A nanobody against a bacterial Sel1 repeat family protein

The target is a Sel1 repeat family protein from bacteria, possibly a single domain of it.

Target sequence: MSGRGALVTNRFGWRWLLAAMMVLLSCPFSSAFADPSSRHQLQALAGQGDANAQWMLGQALLTGSLGETDEAEAVRWLQLAADQGHVLAQRDMGMLYEQGQGVTQDVLEAFFWYSLASRQDSSRARLRRDALAAMLTVEQHEAIAARLKGWRPRK

Starting nanobody, numbered sequentially rather than by an antibody scheme: QVQLVESGGGLVQAGGSLRLSCAASGFTSSINSMWWYRQAPGKEREWVAAINSNSGRTWYADSVKGRFTISRDNAKNTVYLQMNSLKPEDTAVYYCNVLTPFTSPGDWDYWGQGTQVTVSA

Predicted structure:
Amino acid sequence: MSGRGALVTNRFGWRWLLAAMMVLLSCPFSSAFADPSSRHQLQALAGQGDANAQWMLGQALLTGSLGETDEAEAVRWLQLAADQGHVLAQRDMGMLYEQGQGVTQDVLEAFFWYSLASRQDSSRARLRRDALAAMLTVEQHEAIAARLKGWRPRK
Amino acid sequence: QVQLVESGGGLVQAGGSLRLSCAASGFTSSINSMWWYRQAPGKEREWVAAINSNSGRTWYADSVKGRFTISRDNAKNTVYLQMNSLKPEDTAVYYCNVLTPFTSPGDWDYWGQGTQVTVSA
Repeated sequence: MSGRGALVTNRFGWRWLLAAMMVLLSCPFSSAFADPSSRHQLQALAGQGDANAQWMLGQALLTGSLGETDEAEAVRWLQLAADQGHVLAQRDMGMLYEQGQGVTQDVLEAFFWYSLASRQDSSRARLRRDALAAMLTVEQHEAIAARLKGWRPRK
Repeated sequence: QVQLVESGGGLVQAGGSLRLSCAASGFTSSINSMWWYRQAPGKEREWVAAINSNSGRTWYADSVKGRFTISRDNAKNTVYLQMNSLKPEDTAVYYCNVLTPFTSPGDWDYWGQGTQVTVSA
């Protein structure tokens, strides 16, 4: 009886970071976020500024793993994570701007976010950045270079 | 499931020509743009050419401008890469690539299996 309660407490109540990590590691489907307690815990952690939680929440809002999609809200969470230097959020911001998903399409903004993710060895972002580079004017390259030089992650 | 199948690679002498094809299937929405990349042995994959499906605009890497032409057949969801004046440094596996809306982690960029191009001196 106490062992069953301890197992539940250890995996669920005490280790919401582990629950979030398990969801990350084992989340092939949207059902991983169906538990209302896990959803509220993720939302609370994202609201407190945790970059991984913000990225996970943004991903969930794109995929519908929390029950519904909301691309505009997803962009807001992913932007917060990307502003903190979260590499996967920066890559995702690049993709969303490149395709105009949840934001108006903007190749220049996509190039900026992919460039930041590339600094952190995101090979997917580098491949996208290289393709977009050919579409930019010299003036646009110079503007993004200046923006990248001055960019610092927020805390 | 989205599938991209490249074809048309082979062995050709320097100065020769090849035409690559990339057939896309399994998309639930229109393909907006398609890209060609290549990867030479021991090198990182590099971008070669792009086409926007809607406007028909094309872009090329400096190393292939004037020699390669990307084109599309929207009715067949097929993109072509006409490669003329081939050089030994064009030897690589050529990949086509598309983007789709983000609907799950890792499901927004798709690649074909690649087709080998070998240019002999």

All structures and binding outcomes here are computed predictions, not experimental measurements.

The first variant carries F102M in the binder's CDR3, where F102 packs against the target's Q59, L62 and M95 and makes a backbone hydrogen bond to Q101. Predicted binding is stronger than for the starting design, and this variant becomes the baseline. M102 keeps the hydrogen bond and the packing on L62 and M95. A flexible hydrophobic side chain may fit this helical surface more easily than a rigid ring.

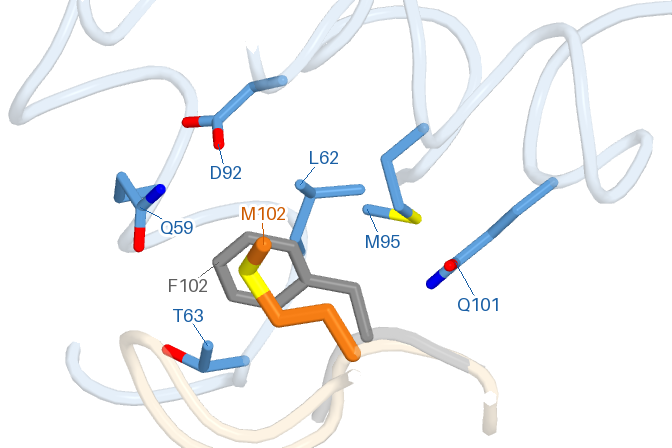
F102M beside target Q59, L62, M95 and Q101, with the old side chain in gray, the new one in orange and target residues in blue. Here and below, any dashes link polar atoms that lie close in one sampled model; the text goes by what most predictions agree on, which may be fewer bonds.

The next variant combines W59Y in CDR2 with N97D and P105N in CDR3. In the baseline, W59 rests on target M135, N97 hydrogen-bonds to R128, and P105 lies against T63. The variant is predicted to bind far worse and is set aside. Y59 still touches M135 and D97 forms salt bridges with R124 and R128, but N105 has no lasting contact and the binder shifts. Binder Y37 loses its hydrogen bonds to L127 and R128, and G106 loses its backbone bond to R124. The new charge pairs apparently cannot make up for this, though no single replacement can be blamed.

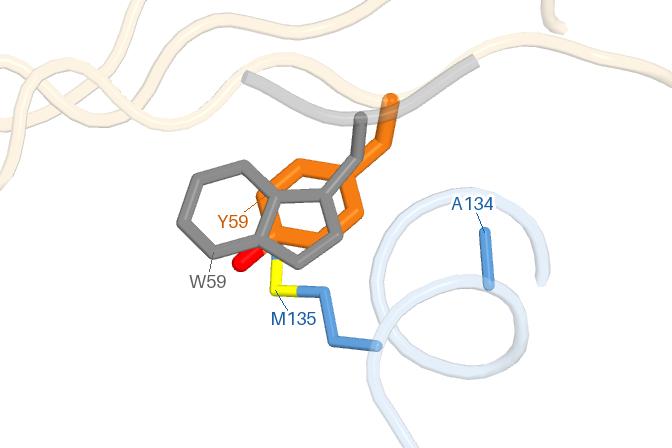
W59Y with target A134 and M135.

D109A replaces the CDR3 aspartate that forms a salt bridge with target R124. This variant scores far below the baseline and is dropped. No reliable bound arrangement emerges, so there are no new contacts to examine. Since alanine removes the carboxylate and nothing else changes, the salt bridge is probably an important anchor for the loop.

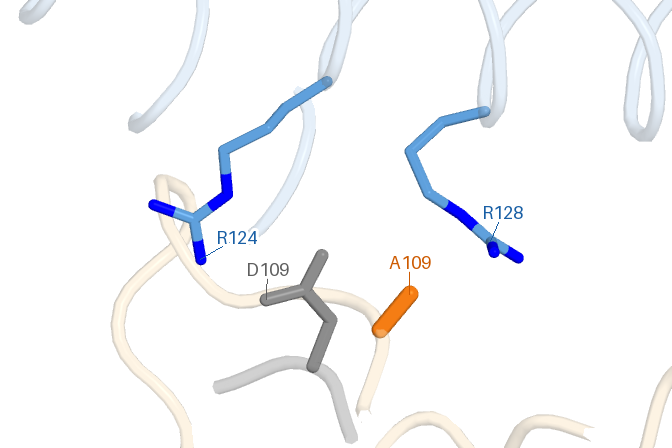
D109A laid onto the baseline pose, with target R124 and R128.

T100D alters a CDR3 residue whose backbone hydrogen-bonds to target Q99. Predicted binding is much weaker, and T100 stays. Again the binder's placement is uncertain. Aspartate could in principle make the same backbone bond, so the side chain is the likely problem, perhaps because its charge is unwelcome near target E98 or because it changes the loop's shape.

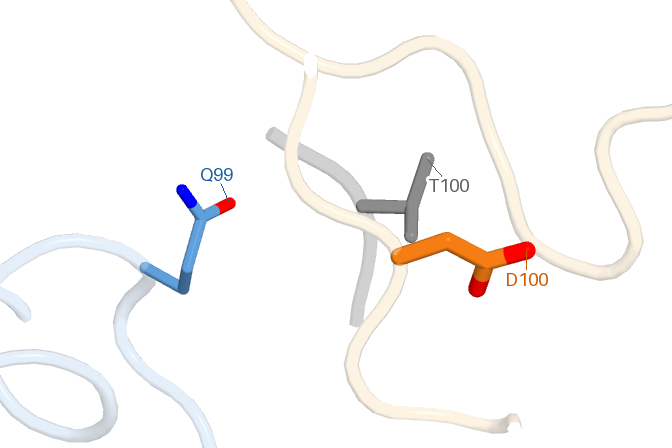
T100D with target Q99.

W35R in CDR1 is tried together with L99G and G106I in CDR3. W35 packs on target R128, L99 lies across E98, Q99 and R128, and the backbone of G106 bonds to R124. The combination ranks far worse and is discarded. R35 gains a salt bridge with E98 but also brings its positive charge close to R128, while G99 only grazes the target. I106 keeps the backbone bond. Although binder D109 now pairs with R128 and M102 reaches D92, both Y37 and N97 lose their hydrogen bonds to R128. Charge repulsion and the loss of leucine's packing plausibly unsettle the site around this arginine.

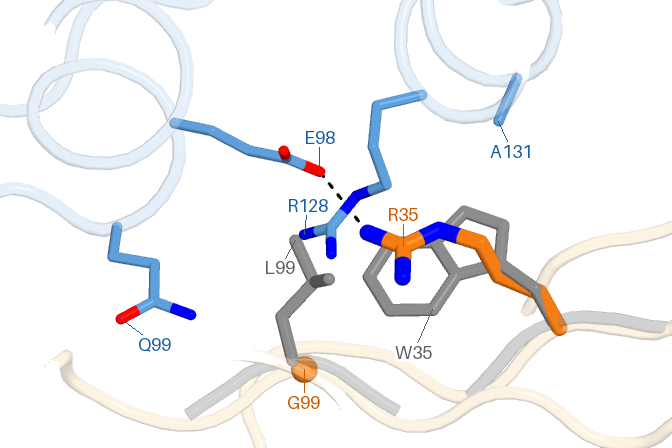
W35R and L99G with target E98, Q99 and R128, the old binder laid onto the new pose.

Another variant joins T100P, P101R and D109A in CDR3. T100 supplies the backbone bond to target Q99, P101 brushes Q99 and Q101, and D109 pairs with R124. It is predicted to bind much worse, leaving the baseline unchanged. The complex has no dependable pose. D109A alone already has this effect, so little can be learned about the other replacements, although proline at 100 lacks the amide hydrogen that a backbone can donate.

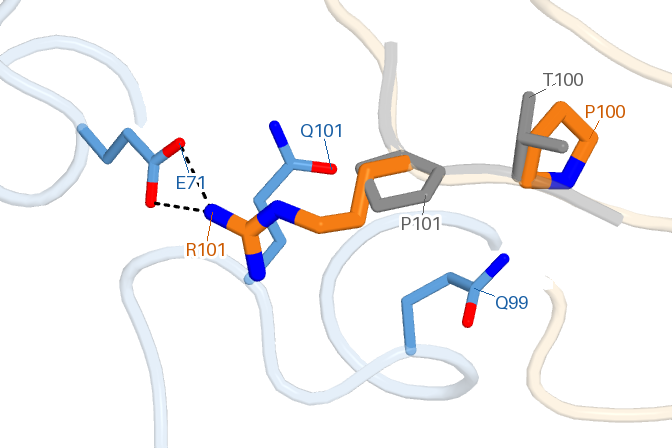
T100P and P101R with target E71, Q99 and Q101.

W35D and T103Y replace the binder tryptophan lying on target R128 and a CDR3 threonine that just reaches T63. The pair scores below the baseline and is not kept. D35 forms a salt bridge with R128, while Y103 makes only glancing contacts with L62, T63, E71 and Q101. Binder L99 comes away from E98 and Q99, and W108 from R128. The broad ring at 35 may support the surrounding packing in a way that a small charged group cannot, but the tyrosine could also contribute to the loss.

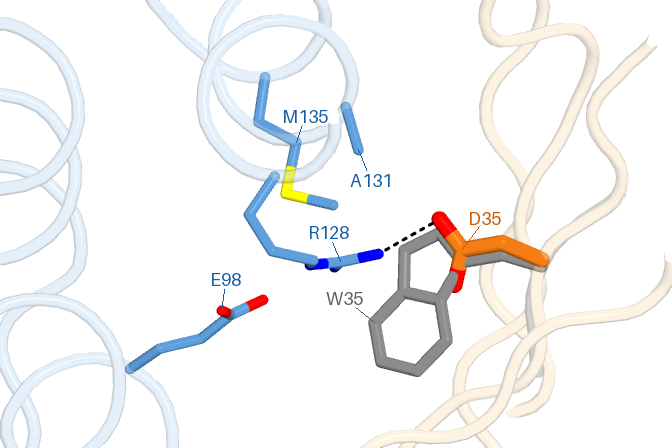
W35D with target E98, R128, A131 and M135.

T100A is paired with D107S, both in CDR3. T100 holds target Q99 through its backbone, and D107 has no persistent contact. This variant ranks better, and both replacements enter the baseline. A100 preserves the backbone bond, S107 remains free of the target, and binder M102 now also packs on Q59. Threonine's hydroxyl is evidently dispensable. A smaller side chain at 100 may let the loop settle more closely, although removing the charge at 107 could matter too.

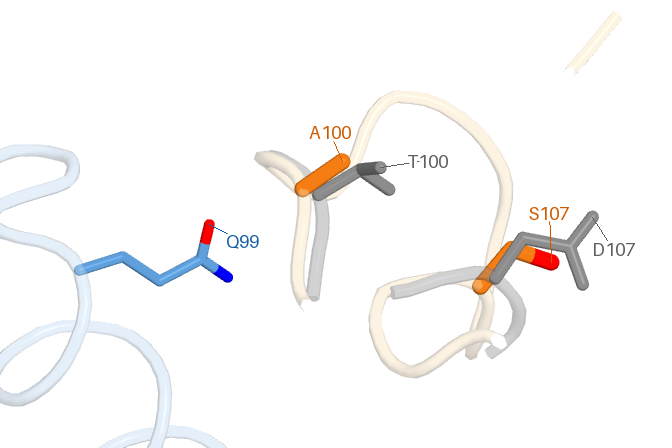
T100A and D107S, with target Q99.

N32K in CDR1 and N54R in CDR2 put positive charges in place of asparagines that make no steady contact with the target. Predicted binding is essentially unchanged, and the baseline stands. K32 only skims target Q99 and R54 finds no partner, which suggests that both lie outside the working interface.

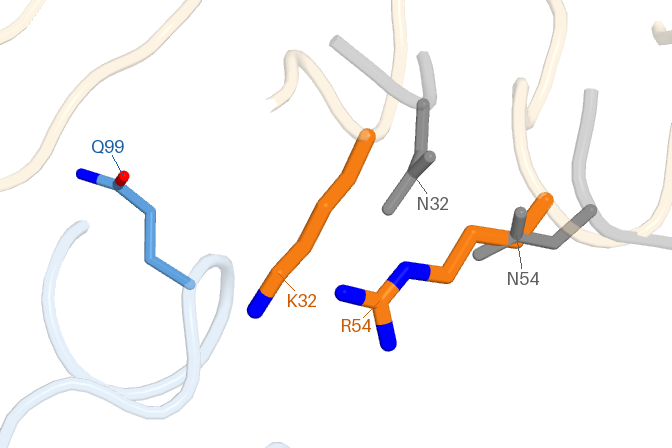
N32K and N54R, with target Q99.

N32K is then combined with A50S in CDR2 and S107E in CDR3. None of the outgoing residues touches the target consistently. The variant is predicted to bind better and becomes the baseline with all three replacements. S50 lightly touches target A131, while K32 and E107 make no stable contact. These contacts do not explain the gain, and it cannot be assigned to any one replacement.

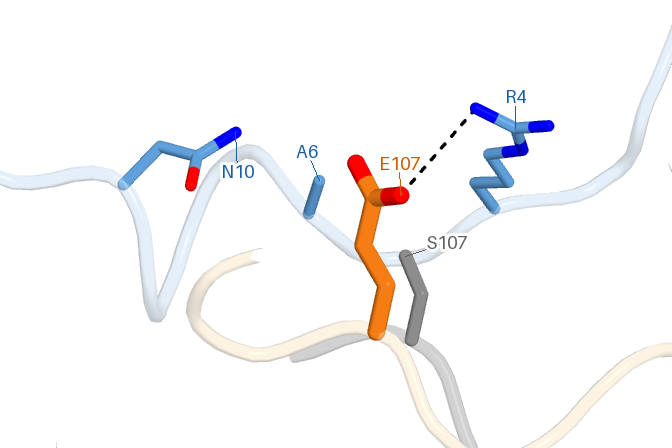
S107E with target R4, A6 and N10.

L99S, P101N and D109N are introduced together in CDR3. L99 covers target E98, Q99 and R128, P101 sits at the edge of Q99 and Q101, and D109 pairs with R124. Predicted binding is far weaker, and the variant is rejected. The binder adopts a different pose, in which S99 hydrogen-bonds to the target's D50 and N52, N109 bonds to the backbone of target G85, and N101 has no steady partner. Losing a hydrophobic contact and a salt bridge together probably leaves too little to hold the original site.

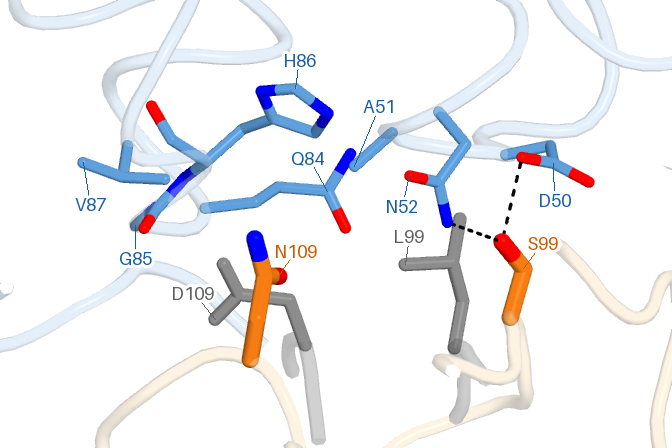
L99S and D109N with target D50, N52 and G85, the old binder laid onto the new pose.

M102F restores the starting residue at a position where methionine now packs on target Q59, L62, T63 and M95 and bonds through its backbone to Q101. It ranks far worse, so M102 remains. F102 retains the backbone bond and L62, but exchanges the other packing partners for D92 and L96. Binder L99 picks up M95, and W108 leaves R128. The ring seems to require a different seat that rearranges its neighbors. Methionine is thus favored over phenylalanine in two different backgrounds.

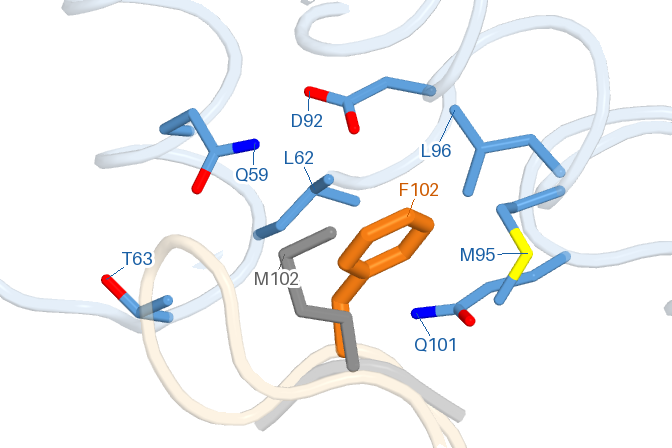
M102F with target Q59, L62, T63, D92, M95, L96 and Q101.

M102P and E107D change that same methionine, with its packing and its backbone bond to target Q101, and a glutamate that has no regular partner. The variant scores well below the baseline, and neither replacement is adopted. P102 touches only L62 and T63, and the bond to Q101 disappears, as does that of binder A100 to Q99. W108 moves from R91 and R124 toward L62 and D92, while D107 makes no lasting contact. Proline, short and unable to donate a backbone hydrogen bond, is the likelier cause, though it is not tested alone.

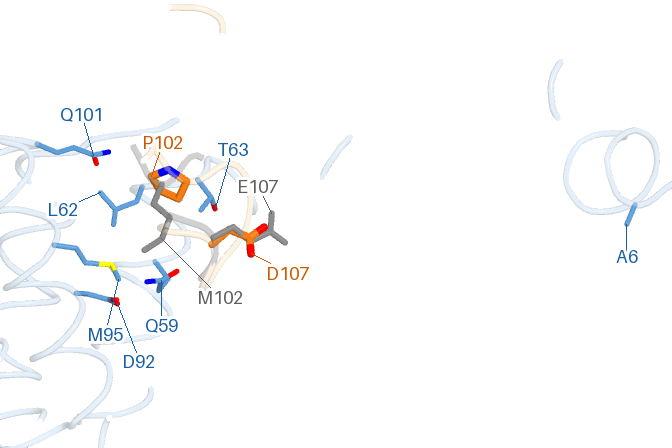
M102P and E107D with target residues including L62, T63, M95 and Q101.

L99W, A100S and D109N alter the CDR3 residues that respectively pack on target E98, Q99 and R128, bond to Q99, and pair with R124. This variant is predicted to bind far worse and is not carried forward. It yields no trustworthy pose. Tryptophan may be too bulky at 99, but the lost charge at 109 could suffice, since every variant lacking that aspartate fares very poorly.

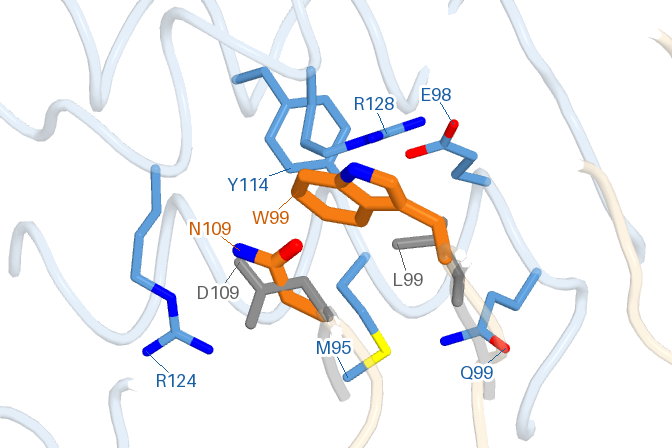
L99W and D109N laid onto the baseline pose, with target E98, Q99, R124 and R128.

L99M and Y110K replace the leucine lying on target E98, Q99 and R128 and a CDR3 tyrosine with no sustained target contact. Predicted binding is much weaker, and the baseline is retained. M99 keeps E98 and Q99 but loses R128, and K110 does not engage the target. Binder M102 slides from T63 toward D92 and L96, while G106 and W108 both release R124. Either leucine's branched shape or tyrosine's support of the loop may be needed to keep CDR3 in place.

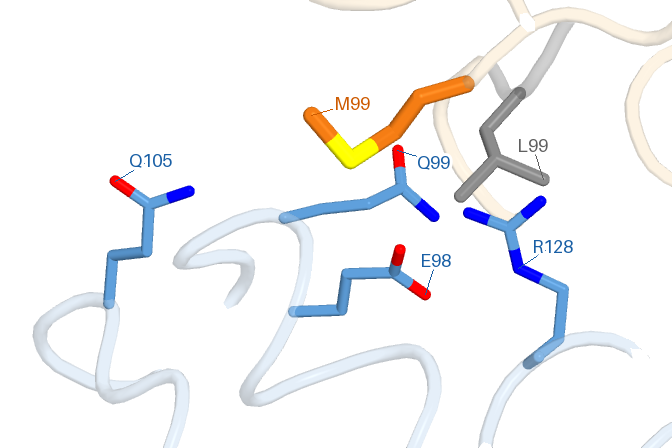
L99M with target E98, Q99 and R128.

The best design overall is the baseline carrying N32K, A50S, T100A, F102M and D107E, the last reached by way of serine. It is predicted to bind far better than the starting nanobody, with a confidently modelled interface.

Final sequence: QVQLVESGGGLVQAGGSLRLSCAASGFTSSIKSMWWYRQAPGKEREWVASINSNSGRTWYADSVKGRFTISRDNAKNTVYLQMNSLKPEDTAVYYCNVLAPMTSPGEWDYWGQGTQVTVSA

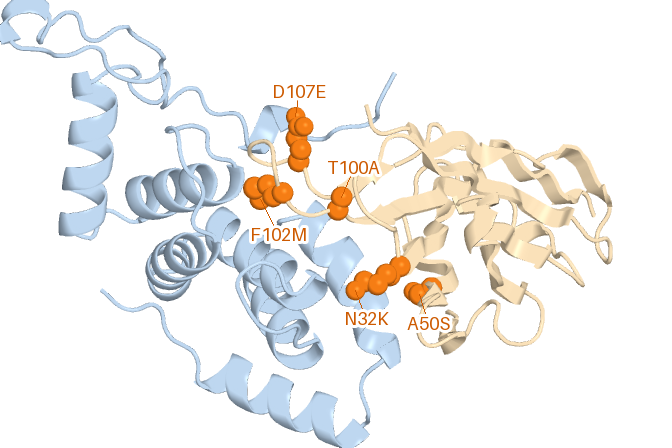
The final complex, with the target in pale blue, the binder in pale orange and side chains that differ from the start as orange spheres.

For this target, the predictions favor a binder that surrounds R124 and R128 with both polar and packing contacts. Binder D109 supplies a negative charge for R124, G106 adds a backbone bond, Y37 and N97 hydrogen-bond to R128, and W35, L99 and W108 provide broad nonpolar surfaces. Along CDR3, the favored residues are a small, uncharged one at 100 and a flexible, hydrophobic methionine at 102, with their backbones bonded to target Q99 and Q101. The framework, which is never varied, completes the interface: E44 pairs with target R126, Y37, R45 and W111 pack on L127, and W47 joins CDR2's W59 on the helix running from D130 to M135.

The predictions most clearly disfavor removing the charge at binder position 109, aspartate at 100 and phenylalanine at 102. Less certainly, because the replacements come in combinations, they disfavor proline at 100 or 102, substitutes for L99, and charges at 35 or 97, even where these create new salt bridges. Positions 32, 54 and 107 make little contact and appear to leave more room for variation.